# Mutating a nanobody against a hemerythrin-like domain

The target, a hemerythrin-like domain-containing protein from Bacteria candidate phyla: MKEGKKSEMASRLVQDHKGLNEDIGALKIFMMKEVEPRDFGDWRLEFVWQLRDFKNRLLKHFDLEEEGGFMADVLEAAPHSENQINALKAEHDQIVVNLDDVMDQLKAMEARDVTRLNNIRMAVNDIFSVLREHENQEHTLMQRAYFREYGGPA

The starting nanobody: QVQLVESGGGSVQAGGSLRLSCAASGTIRRINTMGWFRQAPGKEREGVAALNTGRGTTYYADSVKGRFTVSLDNAKNTVYLQMNSLKPEDTALYYCAAALLFSRRNLDEGLYDYWGQGTQVTVSA

Folding the sequences together gives this model.
């Protein structure tokens, strides 16, 4: 019963992380394509669409973590993690803002500009790096909440 | 379009303090990061401090950690650089800069989109 609910939540979170990582891989391949000037307009619109879809999936995943029981389960199992939970919630907001900034710059780029494109690619890669570090912290918290160890973390 | 105007530069003796200000105007809602840079005579411009405008997270060059503090006043759209325990090596033209995109390398001047004209800081021995 309680173990079944925790198993379902842990499985859901693992599956979400897997899907998000697959999306990241596909986005990296897409954004690094060499694009001819005549194809830039269509490529840019597709990049914005893929980033928007990624952001929407990410928002649903963040909502599951914040309101779906994960963070409550962590606080029940490991109350000393409260500052870490609050930091992760704030980082959710910042990741979304950073993605919105990228999409705004892509939308504003009327003509292909190599320097601006390189800066956008670097920003996206840096956002993905932050998200990977974020997921690693969540994985540690999942272990505390759902896979109790004898002698458990403090 | 963003405009940045620095102020607060001047001359001080070593060990002294100065507070630089950077007033931002224009389309400032889209600024992701504010940075401070400096260029001493005969040297390349270098990153000194940066601040993320959303979370308020701050970043510092090793040479100024513990002595300089960057802060933001959202009501005035003004970024400050508080410089304490100043050394002659801190003598430089100080620039305020704004970046529209997130970066993990936010002390790299190449990632900044808008620049002020600079304010001189001179620290005498």
């Amino acid at each position: 019963m309680k173990e079944g609910k925790k198993s379902e939540m842990a499985s859901r979170l693992v599956q979400d992380h897997k899907g998000l990582n697959e999306d990241i891989g596909a986005l990296k391949i897409f954004m690094m394509k060499e694009v001819e000037p005549r194809d830039f307009g269509d490529w840019r619109l597709e990049f914005v669409w893929q980033l928007r879809d990624f952001k929407n999936r990410l928002l649903k995943h963040f909502d599951l973590e914040e309101e779906g029981g994960f963070m409550a389960d962590v606080l029940e199992a490991a109350p000393h993690s409260e500052n870490q939970i609050n930091a992760l919630k704030a980082e959710h907001d910042q990741i979304v803002v950073n993605l919105d900034d990228v999409m705004d710059q892509l939308k504003a780029m009327e003509a292909r500009d190599v320097t601006r494109l390189n800066n956008i690619r670097m920003a996206v890669n840096d956002i993905f790096s932050v998200l990977r570090e974020h997921e690693n912290q969540e994985h540690t918290l999942m272990q505390r909440a759902y896979f109790r160890e004898y002698g458990g973390p403090a | 379009q963003v405009q940045l105007v620095e102020s607060g530069g001047g001359s001080v003796q070593a060990g002294g303090s100065l507070r630089l200000s950077c007033a931002a105007s224009g389309t400032i809602r889209r600024i992701n990061t504010m940075g401070w840079f400096r260029q001493a005579p005969g040297k390349e411009r270098e990153g000194v401090a940066a601040l993320n405008t959303g979370r308020g997270t701050t970043y510092y060059a090793d040479s100024v950690k513990g002595r300089f503090t960057v802060s933001l006043d959202n009501a005035k759209n003004t970024v400050y650089l508080q410089m304490n325990s100043l050394k002659p090596e801190d003598t430089a033209l100080y620039y305020c800069a704004a970046a529209l995109l997130f970066s993990r390398r936010n002390l790299d001047e190449g990632l900044y989109d808008y620049w002020g004209q600079g304010t001189q800081v001179t620290v005498s021995a």

The site lay on the target's helices, roughly from Gln94 to Glu133, where acidic and polar side chains mix with hydrophobic ones such as Val102, Ile120 and Val130. The nanobody reached it with all three CDR loops. Numbering is sequential along each chain, with no antibody scheme applied.

Every structure and binding outcome here was computed, not measured. Each mutant was built on the best design so far, called the working design, and compared with it.

## Asn32His + Arg104Lys

The Asn32His + Arg104Lys mutant's engagement with the target likely faded sharply. It had no reliable pose, so its new contacts were unknown.

In the working design, CDR1's Asn32 hydrogen-bonded to target Asn98 and Asp101. CDR3's Arg104 formed a salt bridge with target Glu133, hydrogen-bonded to Ser129, lay against Asp126 and Val130, and made a backbone hydrogen bond with Asp126. Lysine keeps the charge but lacks arginine's broad guanidinium group, and histidine is bulkier than asparagine. Either could have mattered.

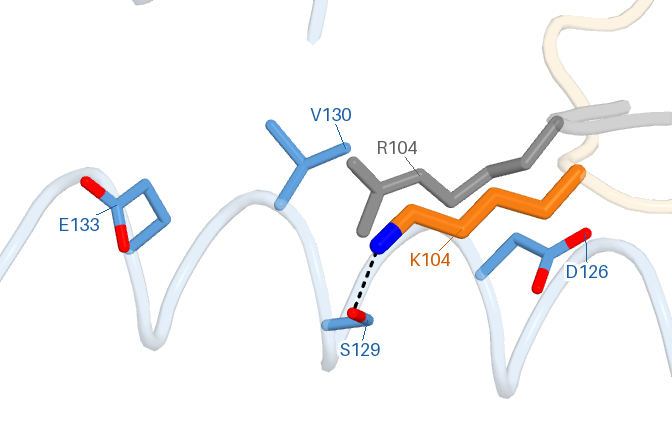
Arg104Lys beside target Asp126, Ser129, Val130 and Glu133, with the old side chain gray, the new one orange and target residues blue. Here and below, any dashes link polar atoms that lie close in one sampled model; the text goes by what most predictions agree on, which may be fewer bonds.

## Arg104His + Leu111Val

Against the target, Arg104His + Leu111Val made for a much worse predicted binder, with no dependable placement. Histidine is short and mostly neutral, an unlikely substitute in the salt bridge to target Glu133. The binder's Leu111 had rested on target Met122, which a shorter valine might not reach.

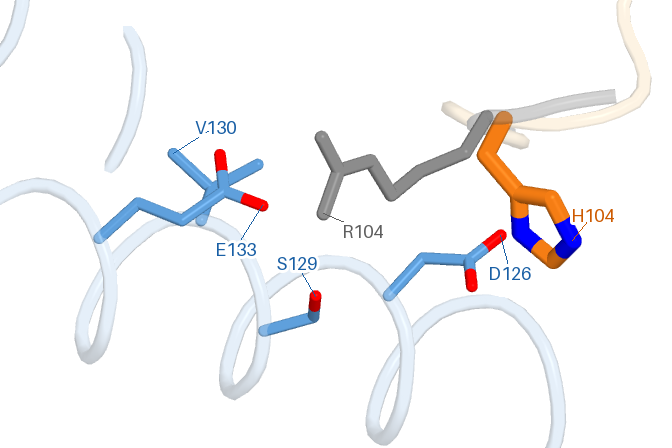
Arg104His laid onto the working design's pose, with target Asp126, Ser129, Val130 and Glu133.

## Phe102Ile + Arg105Tyr

Under Phe102Ile + Arg105Tyr, the modelled interface became far weaker, and the pose was uncertain. The binder's Phe102 had packed against target Asn98, Asp126, Ile127 and Val130. Isoleucine is hydrophobic too, but may not cover that patch as a flat ring does. The binder's Arg105 had only grazed target Met122 and Asp126, though tyrosine also removed a positive charge near that aspartate.

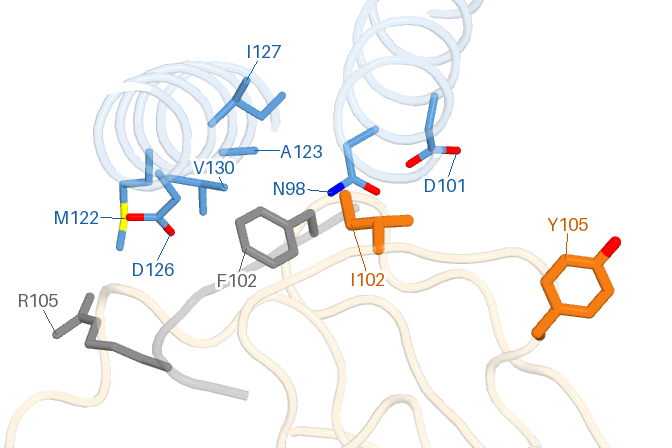
Phe102Ile + Arg105Tyr among target Asn98, Asp101, Met122, Ala123, Asp126, Ile127 and Val130.

## Asn32Arg + Leu101Ser

With Asn32Arg + Leu101Ser introduced, predicted affinity fell steeply, leaving no trustworthy pose. The binder's Leu101 had nestled among target Asp101, Val102, Gln105, Asn119, Ile120 and Ala123. A small, polar serine would probably leave that space unfilled, while arginine may be too long to reproduce the hydrogen bonds of the binder's Asn32.

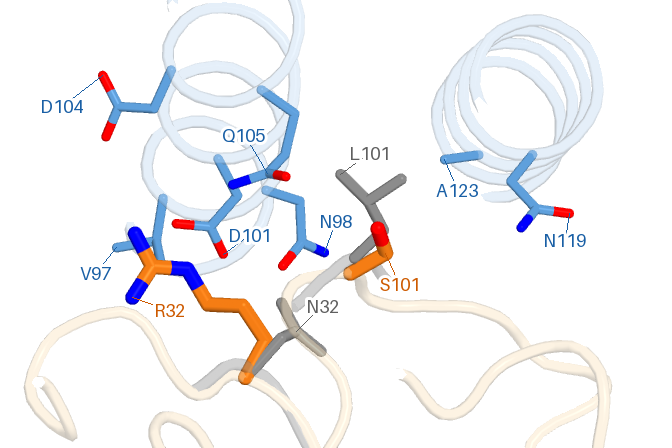
Asn32Arg + Leu101Ser laid onto the working design's pose, with target Val97, Asn98, Asp101, Asp104, Gln105, Asn119 and Ala123.

## Leu101Ser + Arg104Gln

The Leu101Ser + Arg104Gln mutant's hold on the target likely weakened greatly, and it could not be placed with confidence. Serine again gave up leucine's hydrophobic bulk. Glutamine can hydrogen-bond but cannot form a salt bridge with target Glu133. With two well-connected CDR3 residues changed, neither could be blamed alone.

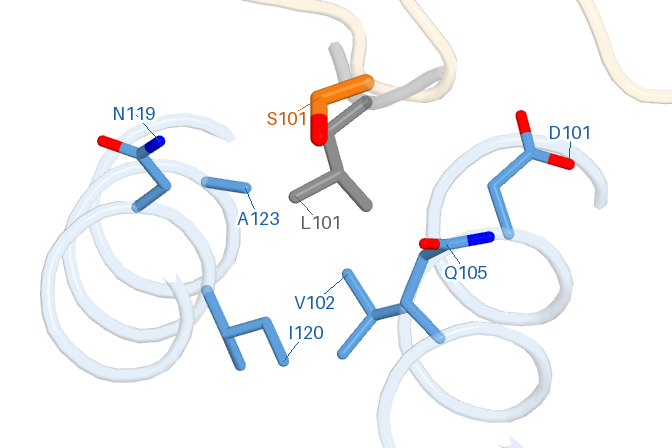
Leu101Ser laid onto the working design's pose, with target Asp101, Val102, Gln105, Asn119, Ile120 and Ala123.

## Arg104Tyr + Leu111Ile

Arg104Tyr + Leu111Ile made for a far poorer binder in the prediction, without a settled pose. Tyrosine offered a rigid, neutral ring where a flexible cation had met target Ser129 and Glu133. Isoleucine looked the milder change, although its branching could alter the fit against target Met122.

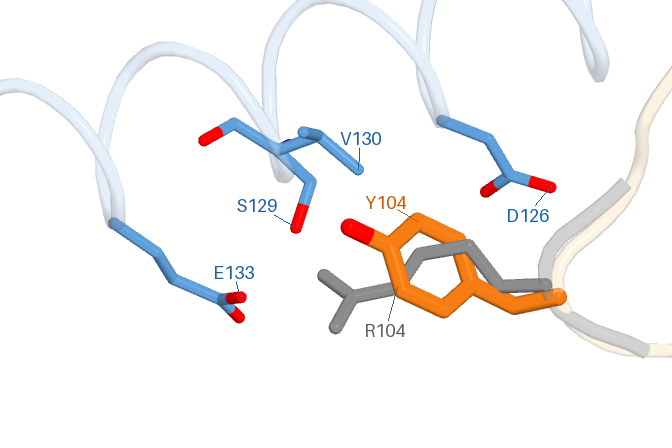
Arg104Tyr laid onto the working design's pose, with target Asp126, Ser129, Val130 and Glu133.

## Asn32Asp + Asn52Arg

Under Asn32Asp + Asn52Arg, the computed interface became much weaker, and no convincing pose emerged. Aspartate has asparagine's shape but loses its hydrogen-bond donor, and would set a negative charge beside target Asp101. In CDR2, a long arginine replaced Asn52, which had just brushed target Gln94.

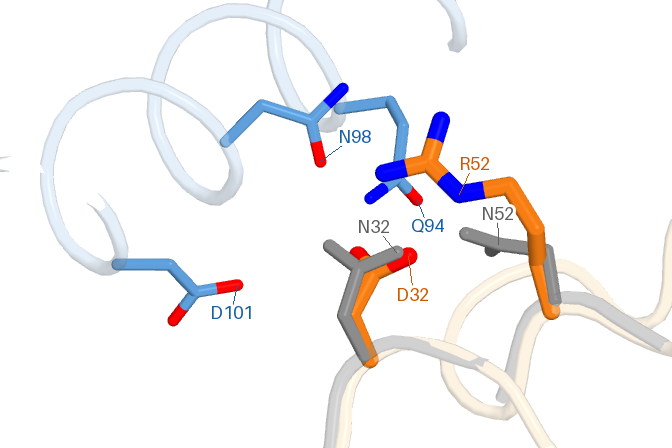
Asn32Asp + Asn52Arg laid onto the working design's pose, with target Gln94, Asn98 and Asp101.

## Arg30Phe + Arg55Ser

With Arg30Phe + Arg55Ser introduced, predicted affinity rose, and this mutant became the working design. In CDR1, Phe30 skimmed target Asp104 just as arginine had. In CDR2, Ser55 kept the packing and backbone hydrogen bond with target Gln94 but gave up Arg55's contact with target Ala90.

The long side chain at binder position 55 therefore seemed dispensable. The contacts did not explain the gain, however, and neither mutation was tested alone.

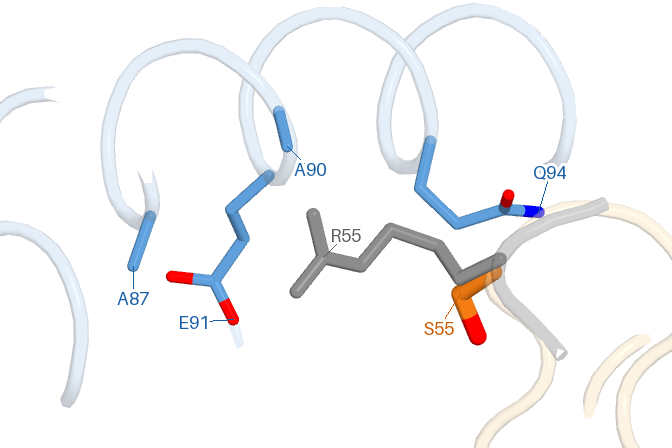
Arg55Ser beside target Ala87, Ala90, Glu91 and Gln94.

## Asn32Arg + Leu101Tyr

The Asn32Arg + Leu101Tyr mutant's engagement likely dropped a long way, and its placement was unreliable. Tyrosine may have been too large and polar for leucine's niche by target Val102 and Ile120. Arginine might seem a good partner for target Asp101, but neither mutant carrying it at binder position 32 had fared well.

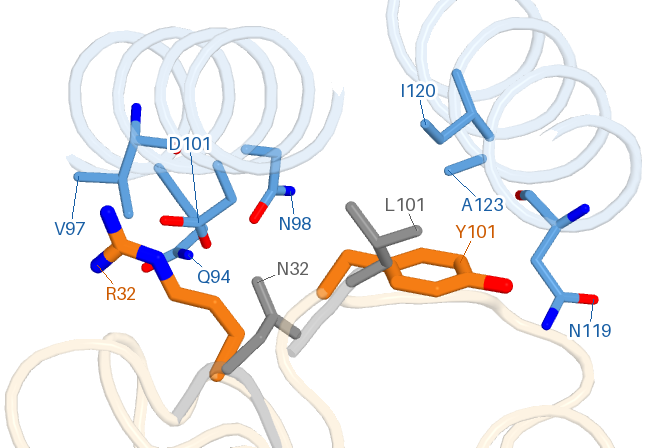
Asn32Arg + Leu101Tyr laid onto the working design's pose, with target Gln94, Val97, Asn98, Asp101, Asn119, Ile120 and Ala123.

## Phe102Tyr + Arg105Thr

Phe102Tyr + Arg105Thr made for a much worse modelled binder, with no clear pose. Tyrosine only adds a hydroxyl, but that group could be hard to accommodate near target Ile127 and Val130. As with Phe102Ile, the binder's Arg105 was lost too, so the missing charge near target Asp126 was another possible cause.

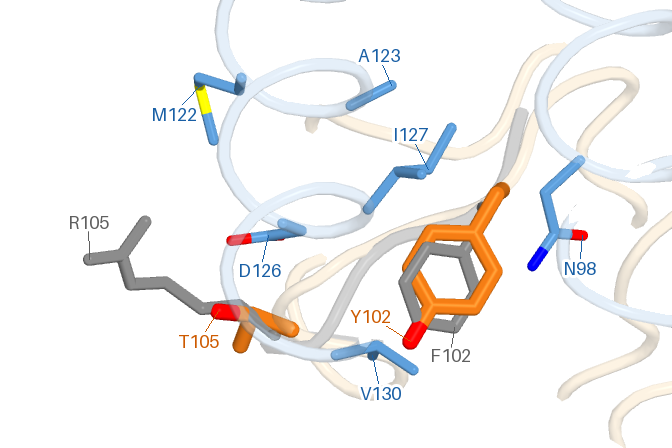
Phe102Tyr + Arg105Thr laid onto the working design's pose, with target Asn98, Met122, Ala123, Asp126, Ile127 and Val130.

## Leu100Asn + Arg105Tyr

Under Leu100Asn + Arg105Tyr, the predicted interface became far weaker, and the pose was left in doubt. The binder's Leu100 had leaned on target Gln105, and asparagine offers less nonpolar surface for that. Every mutant lacking the binder's Arg105 had now fared badly, suggesting it could matter more than its light contacts implied.

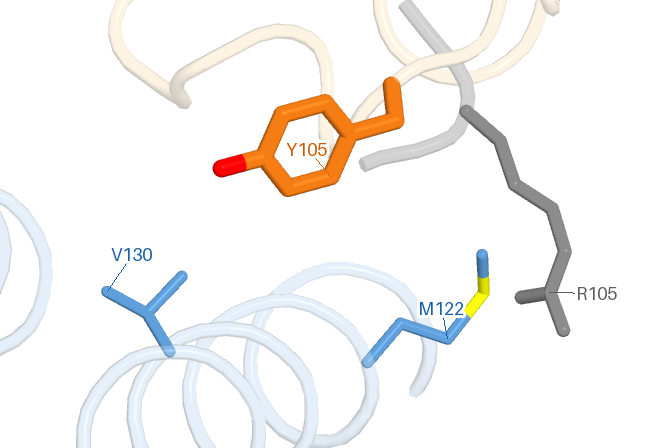
Arg105Tyr laid onto the working design's pose, with target Met122 and Val130.

## Gly54Val + Leu101Trp

With Gly54Val + Leu101Trp introduced, expected affinity fell sharply, and no credible pose remained. Tryptophan probably overfilled leucine's space between target Val102 and Ala123. The binder's Gly54 had made only glancing contact with target Gln94, but valine could have restricted the CDR2 backbone.

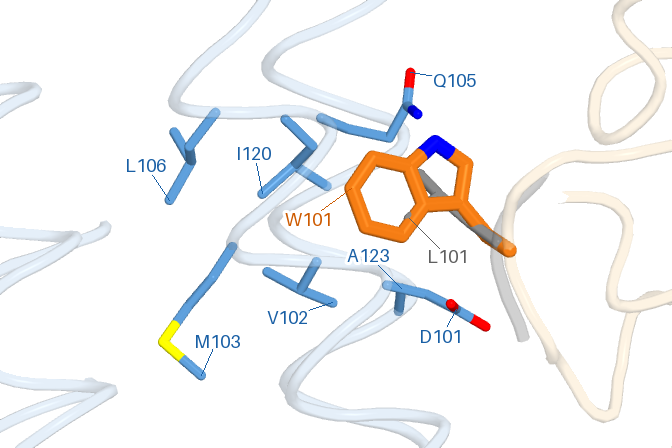
Leu101Trp laid onto the working design's pose, with target Asp101, Val102, Met103, Gln105, Leu106, Ile120 and Ala123.

## Phe30Arg + Asn52Arg

The Phe30Arg + Asn52Arg mutant's engagement with the target likely faded. The binder's restored Arg30 only grazed target Asp104, as phenylalanine had, along with Gln105. Its Arg52 found no stable partner where asparagine had brushed target Gln94, and its Ser55 lost the backbone hydrogen bond to that glutamine. The long arginine may have unsettled CDR2.

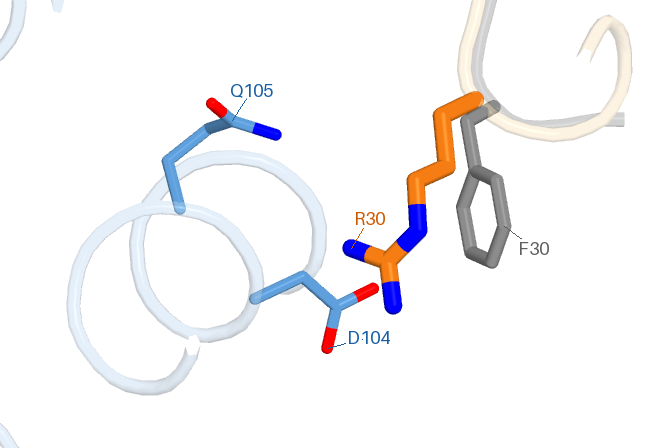
Phe30Arg beside target Asp104 and Gln105.

## Asn32Glu + Leu101Phe

Asn32Glu + Leu101Phe made for a far worse predicted binder, lacking a reliable pose. Glutamate, like aspartate, would face target Asp101 with a like charge and no donor. Phenylalanine kept the hydrophobicity of the binder's Leu101 but changed its shape, hinting that greasiness alone might not suffice there.

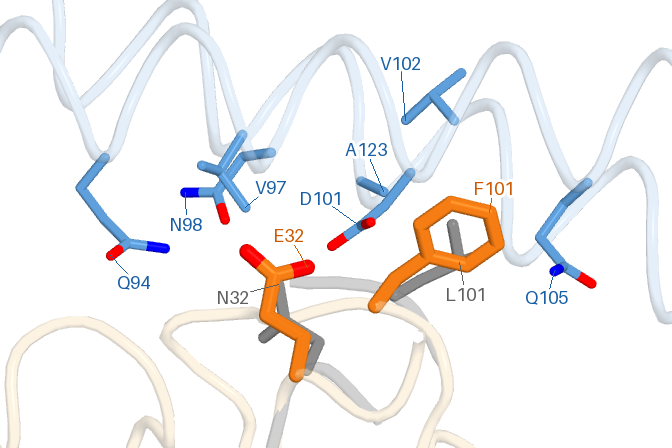
Asn32Glu + Leu101Phe laid onto the working design's pose, with target Gln94, Val97, Asn98, Asp101, Val102, Gln105 and Ala123.

## Phe30Arg + Asn52Ile

Under Phe30Arg + Asn52Ile, the modelled interface became stronger, and this mutant took over as the working design. The binder's Ile52 packed against target Gln94, which asparagine had hardly reached. Its Arg30 formed a salt bridge with target Asp101, replacing phenylalanine's faint contact with Asp104, while its Leu101 stopped packing on Asp101.

This mutant differed from Phe30Arg + Asn52Arg only at binder position 52, so isoleucine was favored over arginine there. Its compact side chain may have seated CDR2 in a way that also let Arg30 find its partner.

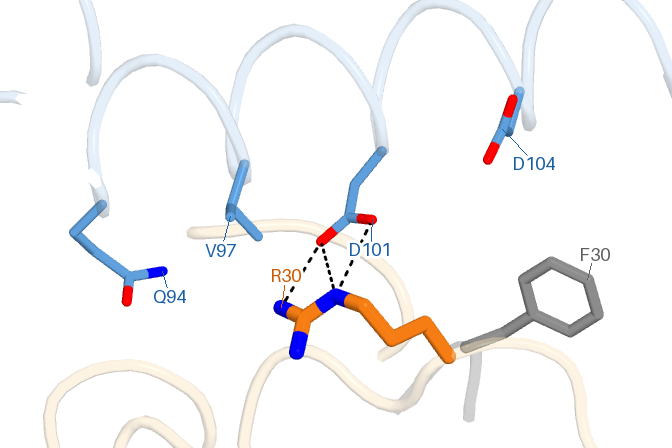
Phe30Arg beside target Gln94, Val97, Asp101 and Asp104.

## Ser55Arg + Arg104Gln

With Ser55Arg + Arg104Gln introduced, computed affinity fell steeply, and the pose became uncertain. Arginine replaced the serine that met target Gln94, but the starting design had held a pose with Arg55. Suspicion therefore fell more on Arg104Gln, which removed the charge paired with target Glu133.

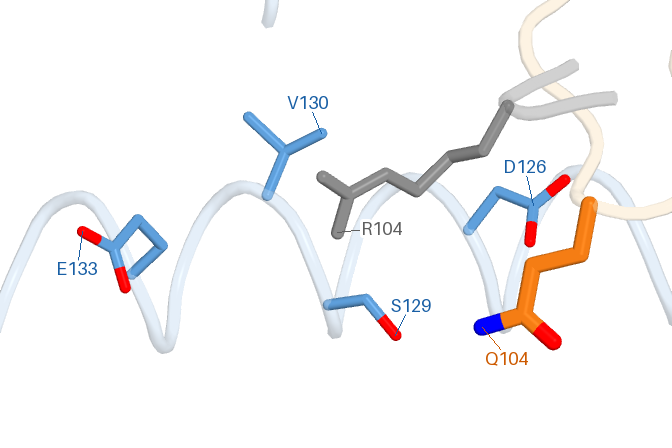
Arg104Gln beside target Asp126, Ser129, Val130 and Glu133.

## The final design

The best design overall came from Phe30Arg + Asn52Ile: QVQLVESGGGSVQAGGSLRLSCAASGTIRRINTMGWFRQAPGKEREGVAALITGSGTTYYADSVKGRFTVSLDNAKNTVYLQMNSLKPEDTALYYCAAALLFSRRNLDEGLYDYWGQGTQVTVSA

With Arg30 restored, it differed from the start only by Asn52Ile + Arg55Ser, yet was predicted to bind far better, with a confidently modelled interface. Two unmutated binder residues also formed salt bridges in it: Arg105 with target Asp126, and Asp113 with target Arg116.

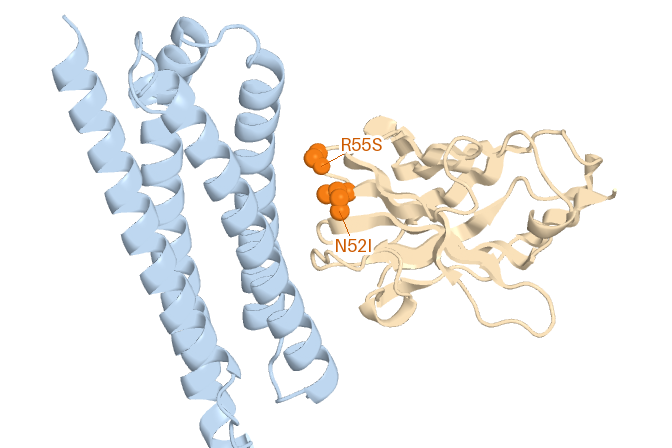
The final complex, with the target pale blue, the binder pale orange and side chains that differ from the start as orange spheres.

## What this target wants

The predictions favored an intact CDR3. That meant the binder's Leu101 against target Val102, Ile120 and Ala123, its Phe102 ring on target Ile127 and Val130, and its Arg104 reaching target Ser129 and Glu133. The binder's Leu100 and Leu111 added packing, and Arg105 and Asp113 added complementary charges.

In CDR1, they favored a small, neutral amide at position 32 for target Asn98 and Asp101, with Arg30 also pairing with that aspartate. In CDR2, they favored compact side chains around target Gln94: a hydrophobic Ile52 and a small Ser55.

The models argued against serine or aromatics at binder position 101, charge or bulk at 32, arginine at 52, and replacing Phe102, Arg104 or Arg105. Since mutations always came in pairs, most of these warnings are inferences from recurring patterns. The predicted gains came from reworking the lightly engaged edge of the interface while preserving its core.